# Fitting a nanobody to a cupin surface

The surface this nanobody covers is made mostly of loops, where aromatic rings lie among histidines, prolines and acidic side chains. It belongs to the target, a cupin domain protein from Candidatus Methanofastidiosa.

Target sequence: MPFKNLKDIEEKVIYPGYKAKFIHSENITLAHWTIEEGSSFPEHFHENEQILSVLEGKLELRIGDKTKILKQGEAAIIPPYIAHSGKAIKKTNAIDVFYPLRRDYF

Starting nanobody (VHH) sequence: QVQLQESGGGLVQAGGSLRLSCAASGNFSTDDPMGWYRQAPGKEREFVAGIGIIGIGYADSVKGRFTISRDNAKNTVYLQMNSLKPEDTAVYYCAATNRRTTKLYWGQGTQVTVSS

Backbone model:
Amino acid sequence: MPFKNLKDIEEKVIYPGYKAKFIHSENITLAHWTIEEGSSFPEHFHENEQILSVLEGKLELRIGDKTKILKQGEAAIIPPYIAHSGKAIKKTNAIDVFYPLRRDYF
Amino acid sequence: QVQLQESGGGLVQAGGSLRLSCAASGNFSTDDPMGWYRQAPGKEREFVAGIGIIGIGYADSVKGRFTISRDNAKNTVYLQMNSLKPEDTAVYYCAATNRRTTKLYWGQGTQVTVSS
């Protein structure tokens, strides 16, 4: 079924304060994040290229040796295998796109 | 609890080759992404090469000279370093992320020194 509705998708807790609804295609994972204020995501890397786009709120991102607070309308590109971490300064809604699929999120 | 043990560092002349190894043990899966970072004196730790389930990545500064590979039977990742330059001198760290816990692990590092 090619049509998806977020209301039909179960929200998963990936890490404390980090919840998402996932849409997986053949090659791509899309995540709709809801991130609680003050919540940190630990430093990690993965083989997947990632684009994170902030729709609402403020999310501090460290990517390699660079750090920025992203707000509505701002995005980041995280290359494969680059270590990164995050902290929500405010409650944040964001979209992540991963290529290839994030099978660890199934 | 993942343990990473690097080996194969040393002193080599410019233009030479070295092969680094990183053996992984503990709560580790062959699905977990692994890679190599390096840190030269006075510089930030920088990405060198990574290997996952199907993807391999390299920093631009090492493309064509370095090759990462994995032996899943031995839980070991290798970095073949050819055409070494003095600017490759650094401590090389093996790294892995446990996909299930989202925890990043680092080895103790192995020194590579390239003399001119």

Numbering runs sequentially along each chain and follows no antibody scheme. All structures and binding outcomes here are computed predictions, not measurements.

The binder uses its three variable loops, the CDRs, along with its framework. CDR1 rests on target Phe45 and His46, while the CDR2 backbone hydrogen-bonds to target Glu47 and Tyr81. CDR3 follows the target from Phe41 to Phe45 and reaches Asp104, and framework side chains meet target Tyr81 through Ala83. Each variant is compared with its parent, the best design up to that point.

## CDR2 and the base of CDR3

What does I51W, in the binder's CDR2, do to binding?

Prediction: The variant is expected to be a much weaker binder. Ile51 only grazes target Tyr81, yet with tryptophan there is no reliable model of the complex. The large ring may disturb the shape of CDR2 itself. Ile51 stays.

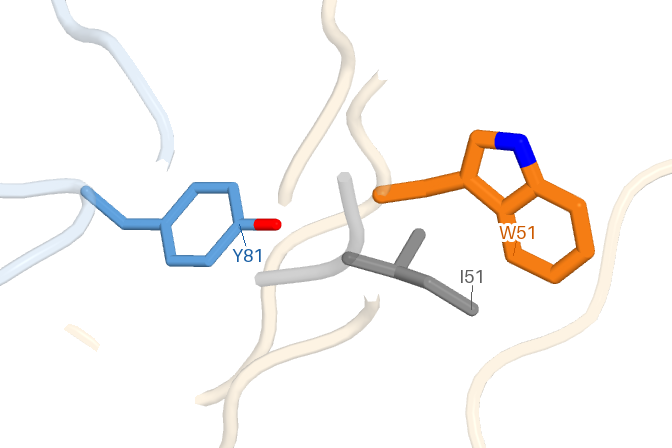
Binder mutation I51W, with the old side chain in gray, the new one in orange and target Tyr81 in blue. Dashes in these pictures mark polar contacts in a single prediction; the discussion ignores those that don't recur across predictions.

How does tryptophan fare in CDR3, as T97W?

Prediction: The mutation is predicted to be strongly deleterious. Binder Thr97 lies against target His44 and hydrogen-bonds to the backbone of Phe45, whereas the variant cannot be placed with confidence. Tryptophan lacks threonine's hydroxyl and probably needs more room than the site offers.

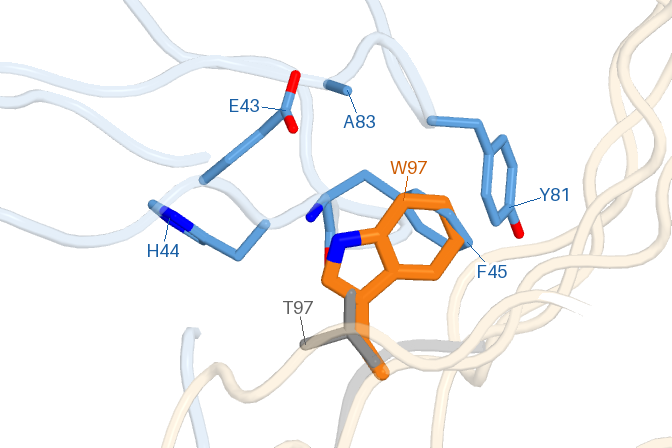
T97W laid onto the parent's pose, near target Glu43, His44 and Phe45.

What happens when G50W gives a CDR2 glycine a side chain?

Prediction: The variant is far less likely to bind, by the model. Binder Gly50 makes only glancing contact with target Tyr81, and no dependable pose emerges with tryptophan. Glycine may be leaving space that the target's ring needs.

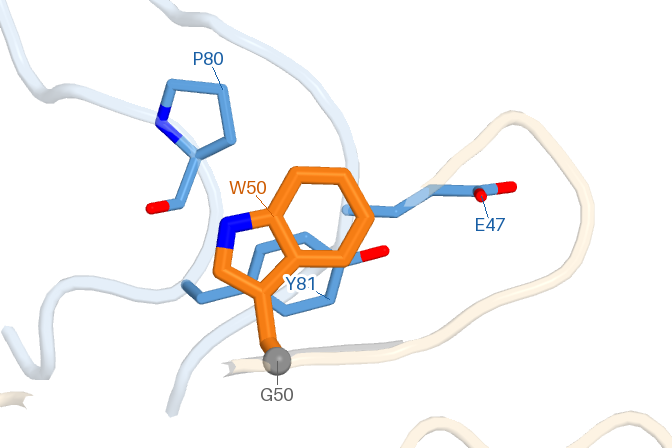
G50W superimposed on the parent's pose, with target Glu47, Pro80 and Tyr81.

Does shortening a CDR2 side chain with I54V matter?

Prediction: The mutation is predicted to be neutral. Valine keeps the backbone hydrogen bond to target Glu47 but gives up isoleucine's contact with Pro100, suggesting that this packing contributes little. The parent keeps Ile54.

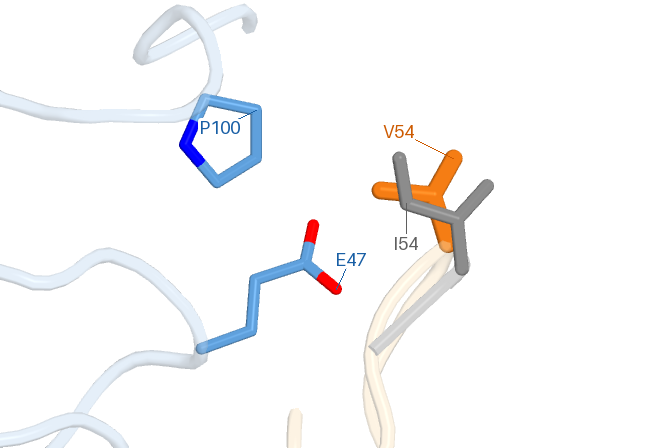
I54V beside target Glu47 and Pro100.

What comes of changing all three CDRs, with M34Y, G52R and T97Y?

Prediction: This combination is expected to be a much weaker binder and is dropped. In the parent, Met34 brushes target Phe45 and Tyr81, the Gly52 backbone bonds to target Tyr81, and Thr97 engages target His44 and Phe45. The variant has no trustworthy pose. Crowding is plausible, since all three residues grow, but none can be singled out.

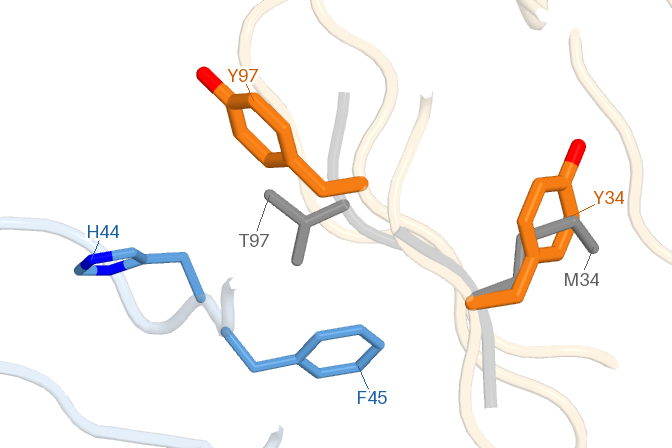
T97Y and M34Y laid onto the parent's pose, with target His44 and Phe45.

How does CDR2 respond to G55T?

Prediction: The variant is expected to be a stronger binder, and it becomes the parent. Binder Gly55 hydrogen-bonds to target Glu47 and Tyr81 through its backbone alone. Threonine preserves those bonds, adds side-chain hydrogen bonds to the same residues and rests against target Pro100. A hydroxyl can both donate and accept hydrogen bonds, and threonine pairs it with a methyl group, which seems to suit this partly polar, partly nonpolar spot.

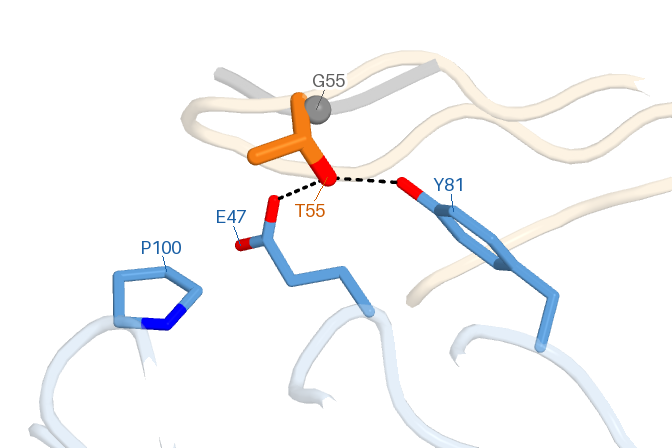
G55T among target Glu47, Tyr81 and Pro100.

## The CDRs around target Glu47, Tyr81 and Asp104

What is the effect of G35I in CDR1 together with I51V and G57M in CDR2?

Prediction: The set is predicted to be strongly deleterious and is not kept. Both glycines had only marginal contacts. Now binder Ile35 presses on target Phe45 and Tyr81, and Met57 on target Pro80 and Tyr81, while position 51 still just skims Tyr81. However, binder Tyr37 loses its hydrogen bonds to the target backbone at Tyr81 and Ala83, and binder Thr55 loses its side-chain bond to Tyr81. The added bulk may push these partners out of alignment.

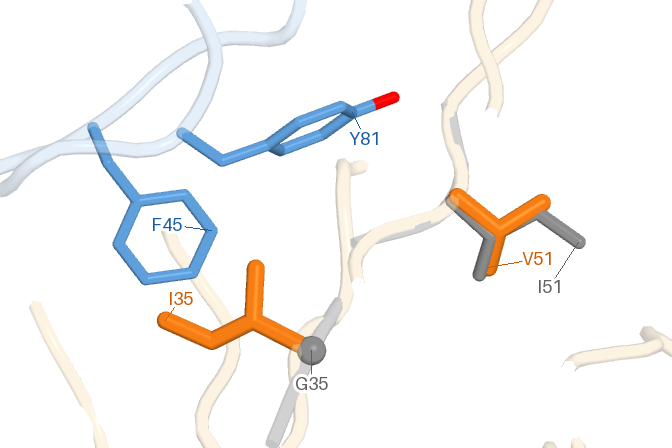
G35I and I51V with target Phe45 and Tyr81.

What does a positive charge in CDR2, from G52K, bring?

Prediction: By the model, the variant is much less likely to bind. Lysine retains glycine's backbone bond to target Tyr81 and forms a salt bridge with target Glu47, against which both it and binder Thr55 now pack. But binder Ile53 and Ile54 lose their backbone bonds to that glutamate, and Ile54 leaves target Pro100. The salt bridge apparently cannot replace the backbone's grip, so Gly52 stays.

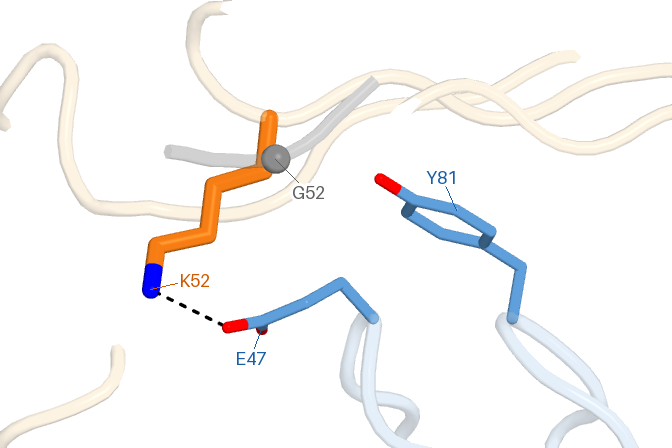
G52K next to target Glu47 and Tyr81.

How do M34L, I56Y and R99D, one in each CDR, act together?

Prediction: They are expected to give a much weaker binder, and none is retained. Binder positions 34 and 56 have only faint target contacts before and after. Binder Arg99 lies against target Asp104, and aspartate puts a negative charge beside that acid. Repulsion is a reasonable suspect, though the other mutations may contribute.

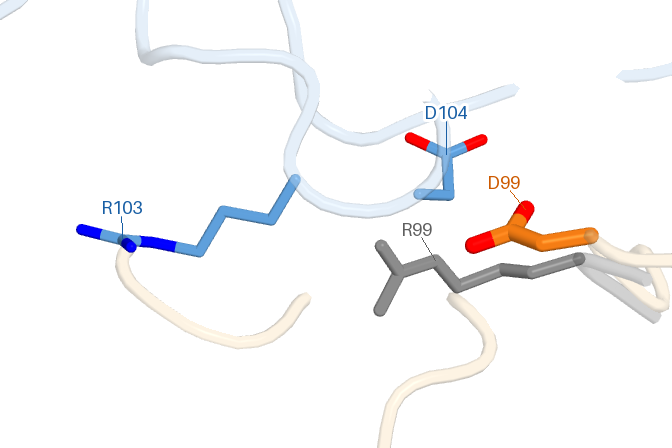
R99D near target Arg103 and Asp104.

What about G35S in CDR1, T55P in CDR2 and R99G in CDR3?

Prediction: This variant is far less likely to bind, by the model, and is set aside. It has no convincing pose. Proline has neither the hydroxyl nor the backbone NH that threonine can offer near target Glu47 and Tyr81, which could explain the result. Yet the changes at binder Gly35, by target Phe45, and Arg99, by target Asp104, cannot be ruled out.

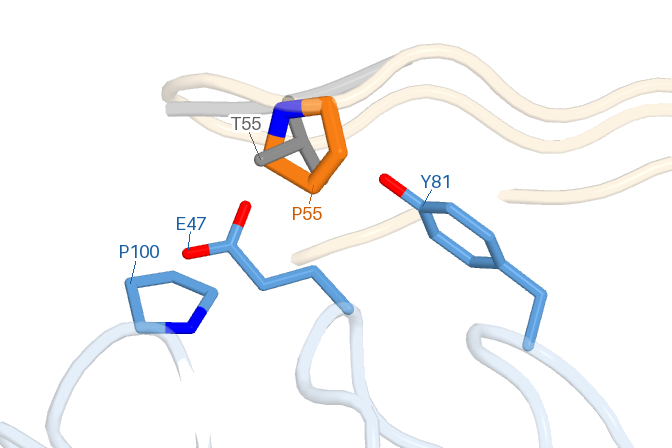
T55P with target Glu47, Tyr81 and Pro100.

How does tyrosine fare at the start of CDR2, as G50Y?

Prediction: The mutation is predicted to be highly deleterious. Glycine's light touch on target Tyr81 gives way to an uncertain pose, as it did with tryptophan. A lack of space is again the likely cause.

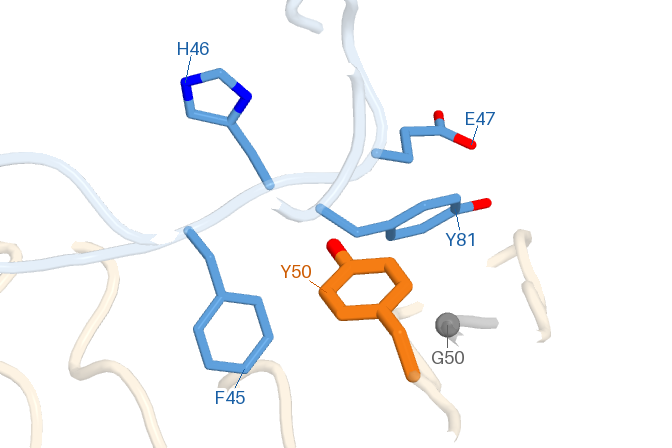
G50Y with target Phe45, His46, Glu47 and Tyr81.

And what of a smaller, charged residue there, with G50D?

Prediction: The variant is expected to be a far weaker binder, so Gly50 remains. The complex again cannot be modelled reliably. Aspartate differs sharply from the aromatics in size and chemistry, so the shared result suggests a need for glycine's smallness beside target Tyr81, or for its backbone freedom.

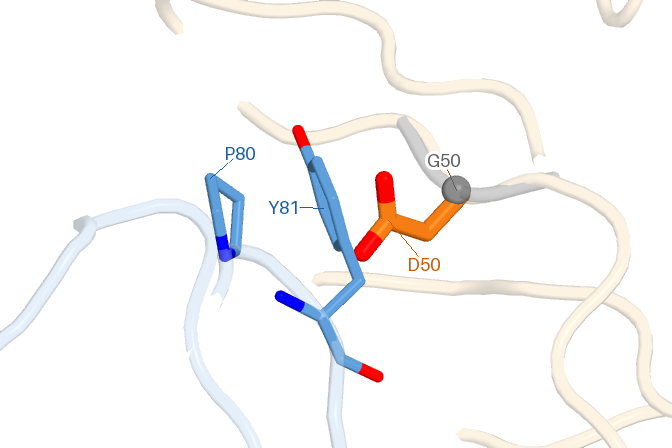
G50D overlaid on the parent's pose, beside target Pro80 and Tyr81.

What follows when T55D trades a CDR2 hydroxyl for a carboxylate?

Prediction: The mutation is predicted to be deleterious, and Thr55 is kept. The backbone bonds to target Glu47 and Tyr81 survive, but the side-chain bonds and the contact with Pro100 disappear. A charged aspartate side chain cannot donate a hydrogen bond to glutamate and has no methyl group, which may account for the loss.

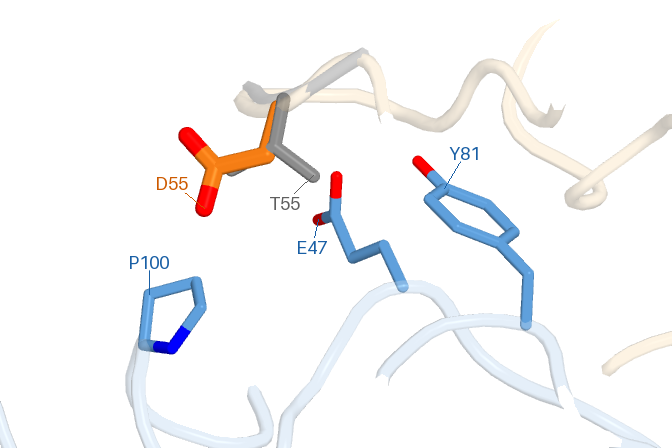
T55D beside target Glu47, Tyr81 and Pro100.

## CDR3 along the target's loops

What does an aromatic ring in CDR3, from T102Y, change?

Prediction: The mutation is predicted to be neutral and is not carried forward. Binder Thr102 touches target Phe41, Pro42 and His44. Tyrosine exchanges the Pro42 contact for one with target Ile14, while binder Arg99 stops packing against target Asp104. Gains and losses may roughly cancel.

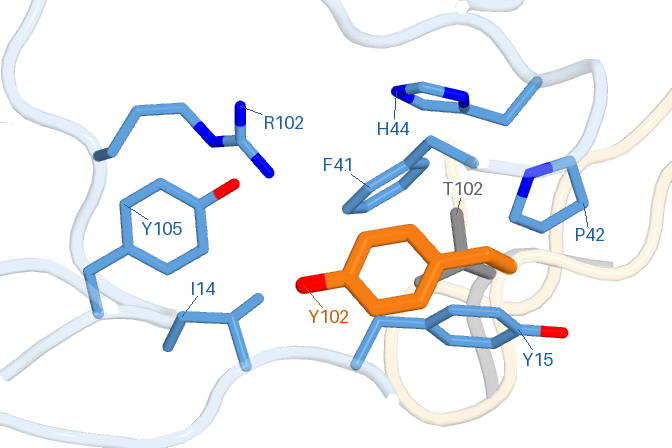
T102Y among target residues including Ile14, Phe41, Pro42 and His44.

How does removing a CDR3 charge with R99L play out?

Prediction: The variant is more likely to bind, by the model, and becomes the parent, carrying G55T with it. Binder Arg99 forms a salt bridge with target Asp104 in the starting design, but after G55T it only packs there, as leucine now does. The contacts do not explain the gain. Perhaps a shorter, less flexible side chain makes the same contact at lower cost.

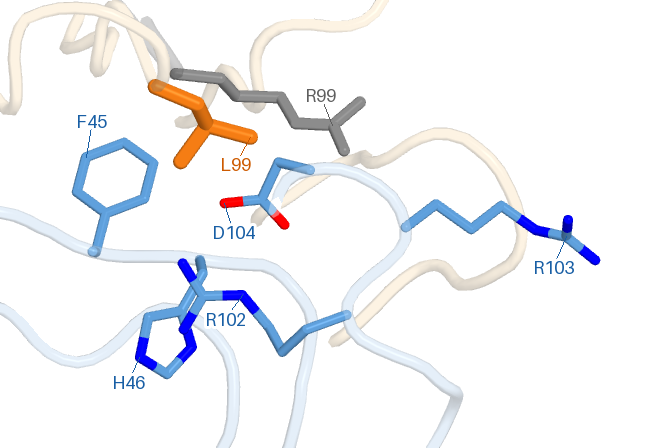
R99L with target Asp104 and nearby Phe45, His46, Arg102 and Arg103.

What results from F28I in CDR1, I53V in CDR2 and T102V in CDR3?

Prediction: The combination is predicted to be beneficial, and all three mutations join the parent. Binder position 28 has no lasting target contact in either form, and position 53 keeps its backbone bond to target Glu47. Binder Val102 holds threonine's contacts with target Phe41, Pro42 and His44 and adds Tyr15. A nonpolar side chain of similar shape plausibly suits these rings, but T102V is not tested alone, so the credit belongs to the set.

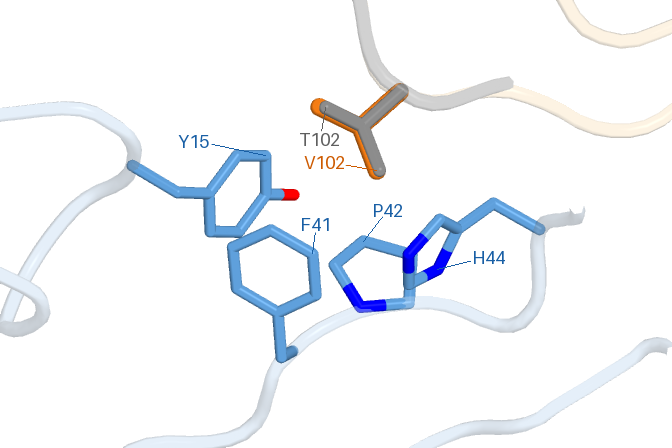
T102V against target Tyr15, Phe41, Pro42 and His44.

What happens when L104K places a charge late in CDR3?

Prediction: The variant is expected to be a much weaker binder, and Leu104 stays. Leucine sits against target Glu43, His44 and Phe45. Lysine keeps these contacts, reaches target Ala83 and forms a salt bridge with Glu43, while binder Thr97 gains packing on Phe45. The contacts alone give no reason for the decline. One possibility is that pulling lysine's charge away from water costs more than the salt bridge returns.

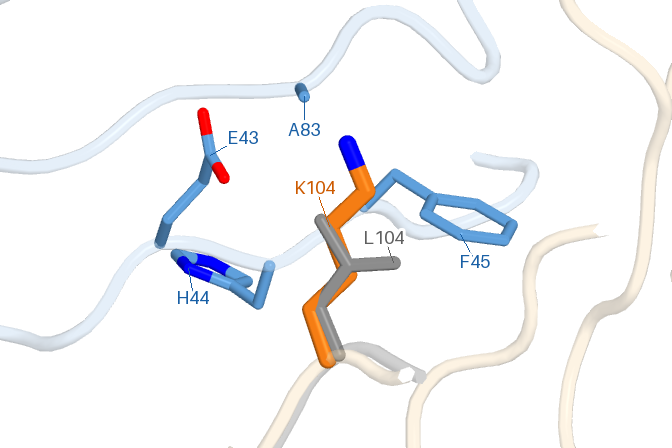
L104K with target Glu43, His44, Phe45 and Ala83.

## Around target Phe45 and Tyr81

How does P33I in CDR1 combine with T97Y and V102Y in CDR3?

Prediction: Together they are predicted to be strongly deleterious, leaving the parent unchanged. The binder shifts on the target. Its position 33 keeps target Phe45 but swaps His46 for Tyr81, and position 97 keeps target His44 but loses the bond to the Phe45 backbone. Binder Tyr102 leaves valine's patch for target Ile14 and Tyr105. Bulk at position 97 is a suspect, given T97W, but its share is uncertain.

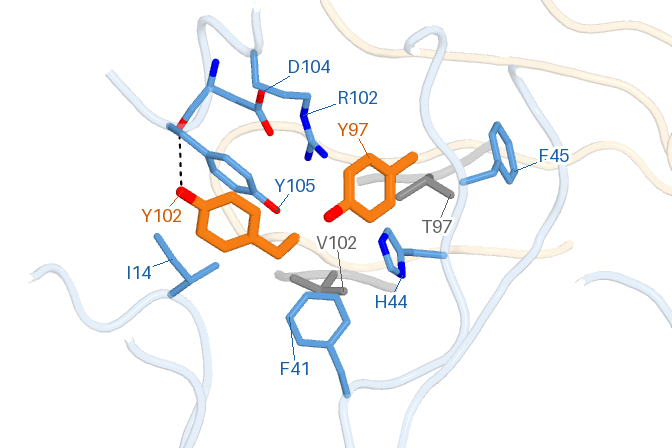
V102Y and T97Y with target residues including Ile14, His44, Phe45 and Tyr105.

What does T55W do in CDR2?

Prediction: By the model, this variant is much less likely to bind, and Thr55 is retained. Tryptophan leans on target Glu47 and Tyr81, but threonine's backbone and side-chain hydrogen bonds are gone, as is its contact with Pro100. The ring probably prevents the close approach those bonds require.

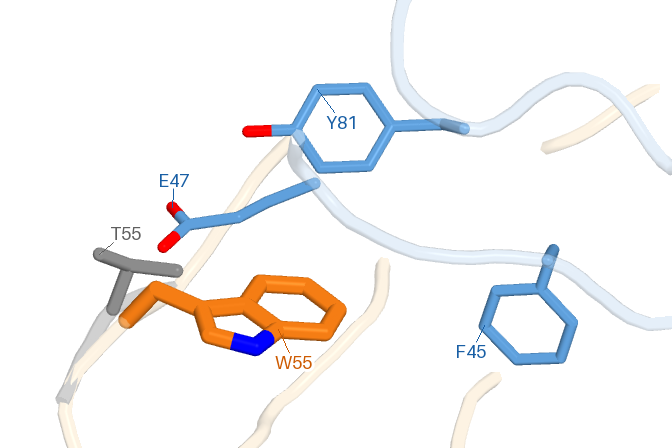
T55W with target Phe45, Glu47 and Tyr81, the parent laid onto the variant's pose.

## The whole interface

The best design carries F28I, I53V, G55T, R99L and T102V. It is expected to be a much stronger binder than the starting nanobody, and its interface is modelled with confidence.

Final sequence: QVQLQESGGGLVQAGGSLRLSCAASGNISTDDPMGWYRQAPGKEREFVAGIGVITIGYADSVKGRFTISRDNAKNTVYLQMNSLKPEDTAVYYCAATNLRTVKLYWGQGTQVTVSS

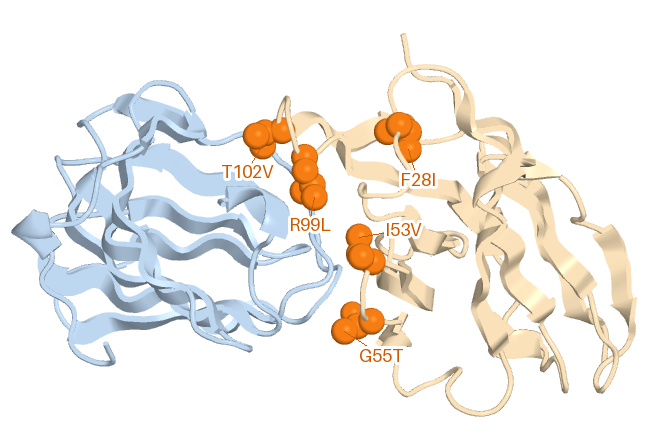
The final complex, with the target in pale blue, the binder in pale orange and side chains that differ from the start as orange spheres.

The predictions favor a binder whose backbone at positions 52 to 55 hydrogen-bonds to target Glu47 and Tyr81, with threonine at 55 adding a compact hydroxyl and methyl. Glycine is preferred at binder positions 50 and 52, while 53 and 54 appear to accept isoleucine or valine. In the framework, aromatic Tyr37 bonds to the target backbone and Phe47 covers target Tyr81 and Ile82.

Around target Phe45 and its neighbors, the favored binder keeps Pro33 and Ala95 for packing and a small hydrogen-bonding threonine at 97. Medium-sized nonpolar side chains complete CDR3: leucine at 99 and 104 and, less certainly, valine at 102.

The predictions argue against large rings at binder positions 50, 51, 55 and 97, aspartate at 50, 55 and possibly 99, and lysine at 52 or 104. On this surface, they favor preserving the existing hydrogen bonds and nonpolar packing over adding bulk or a new salt bridge.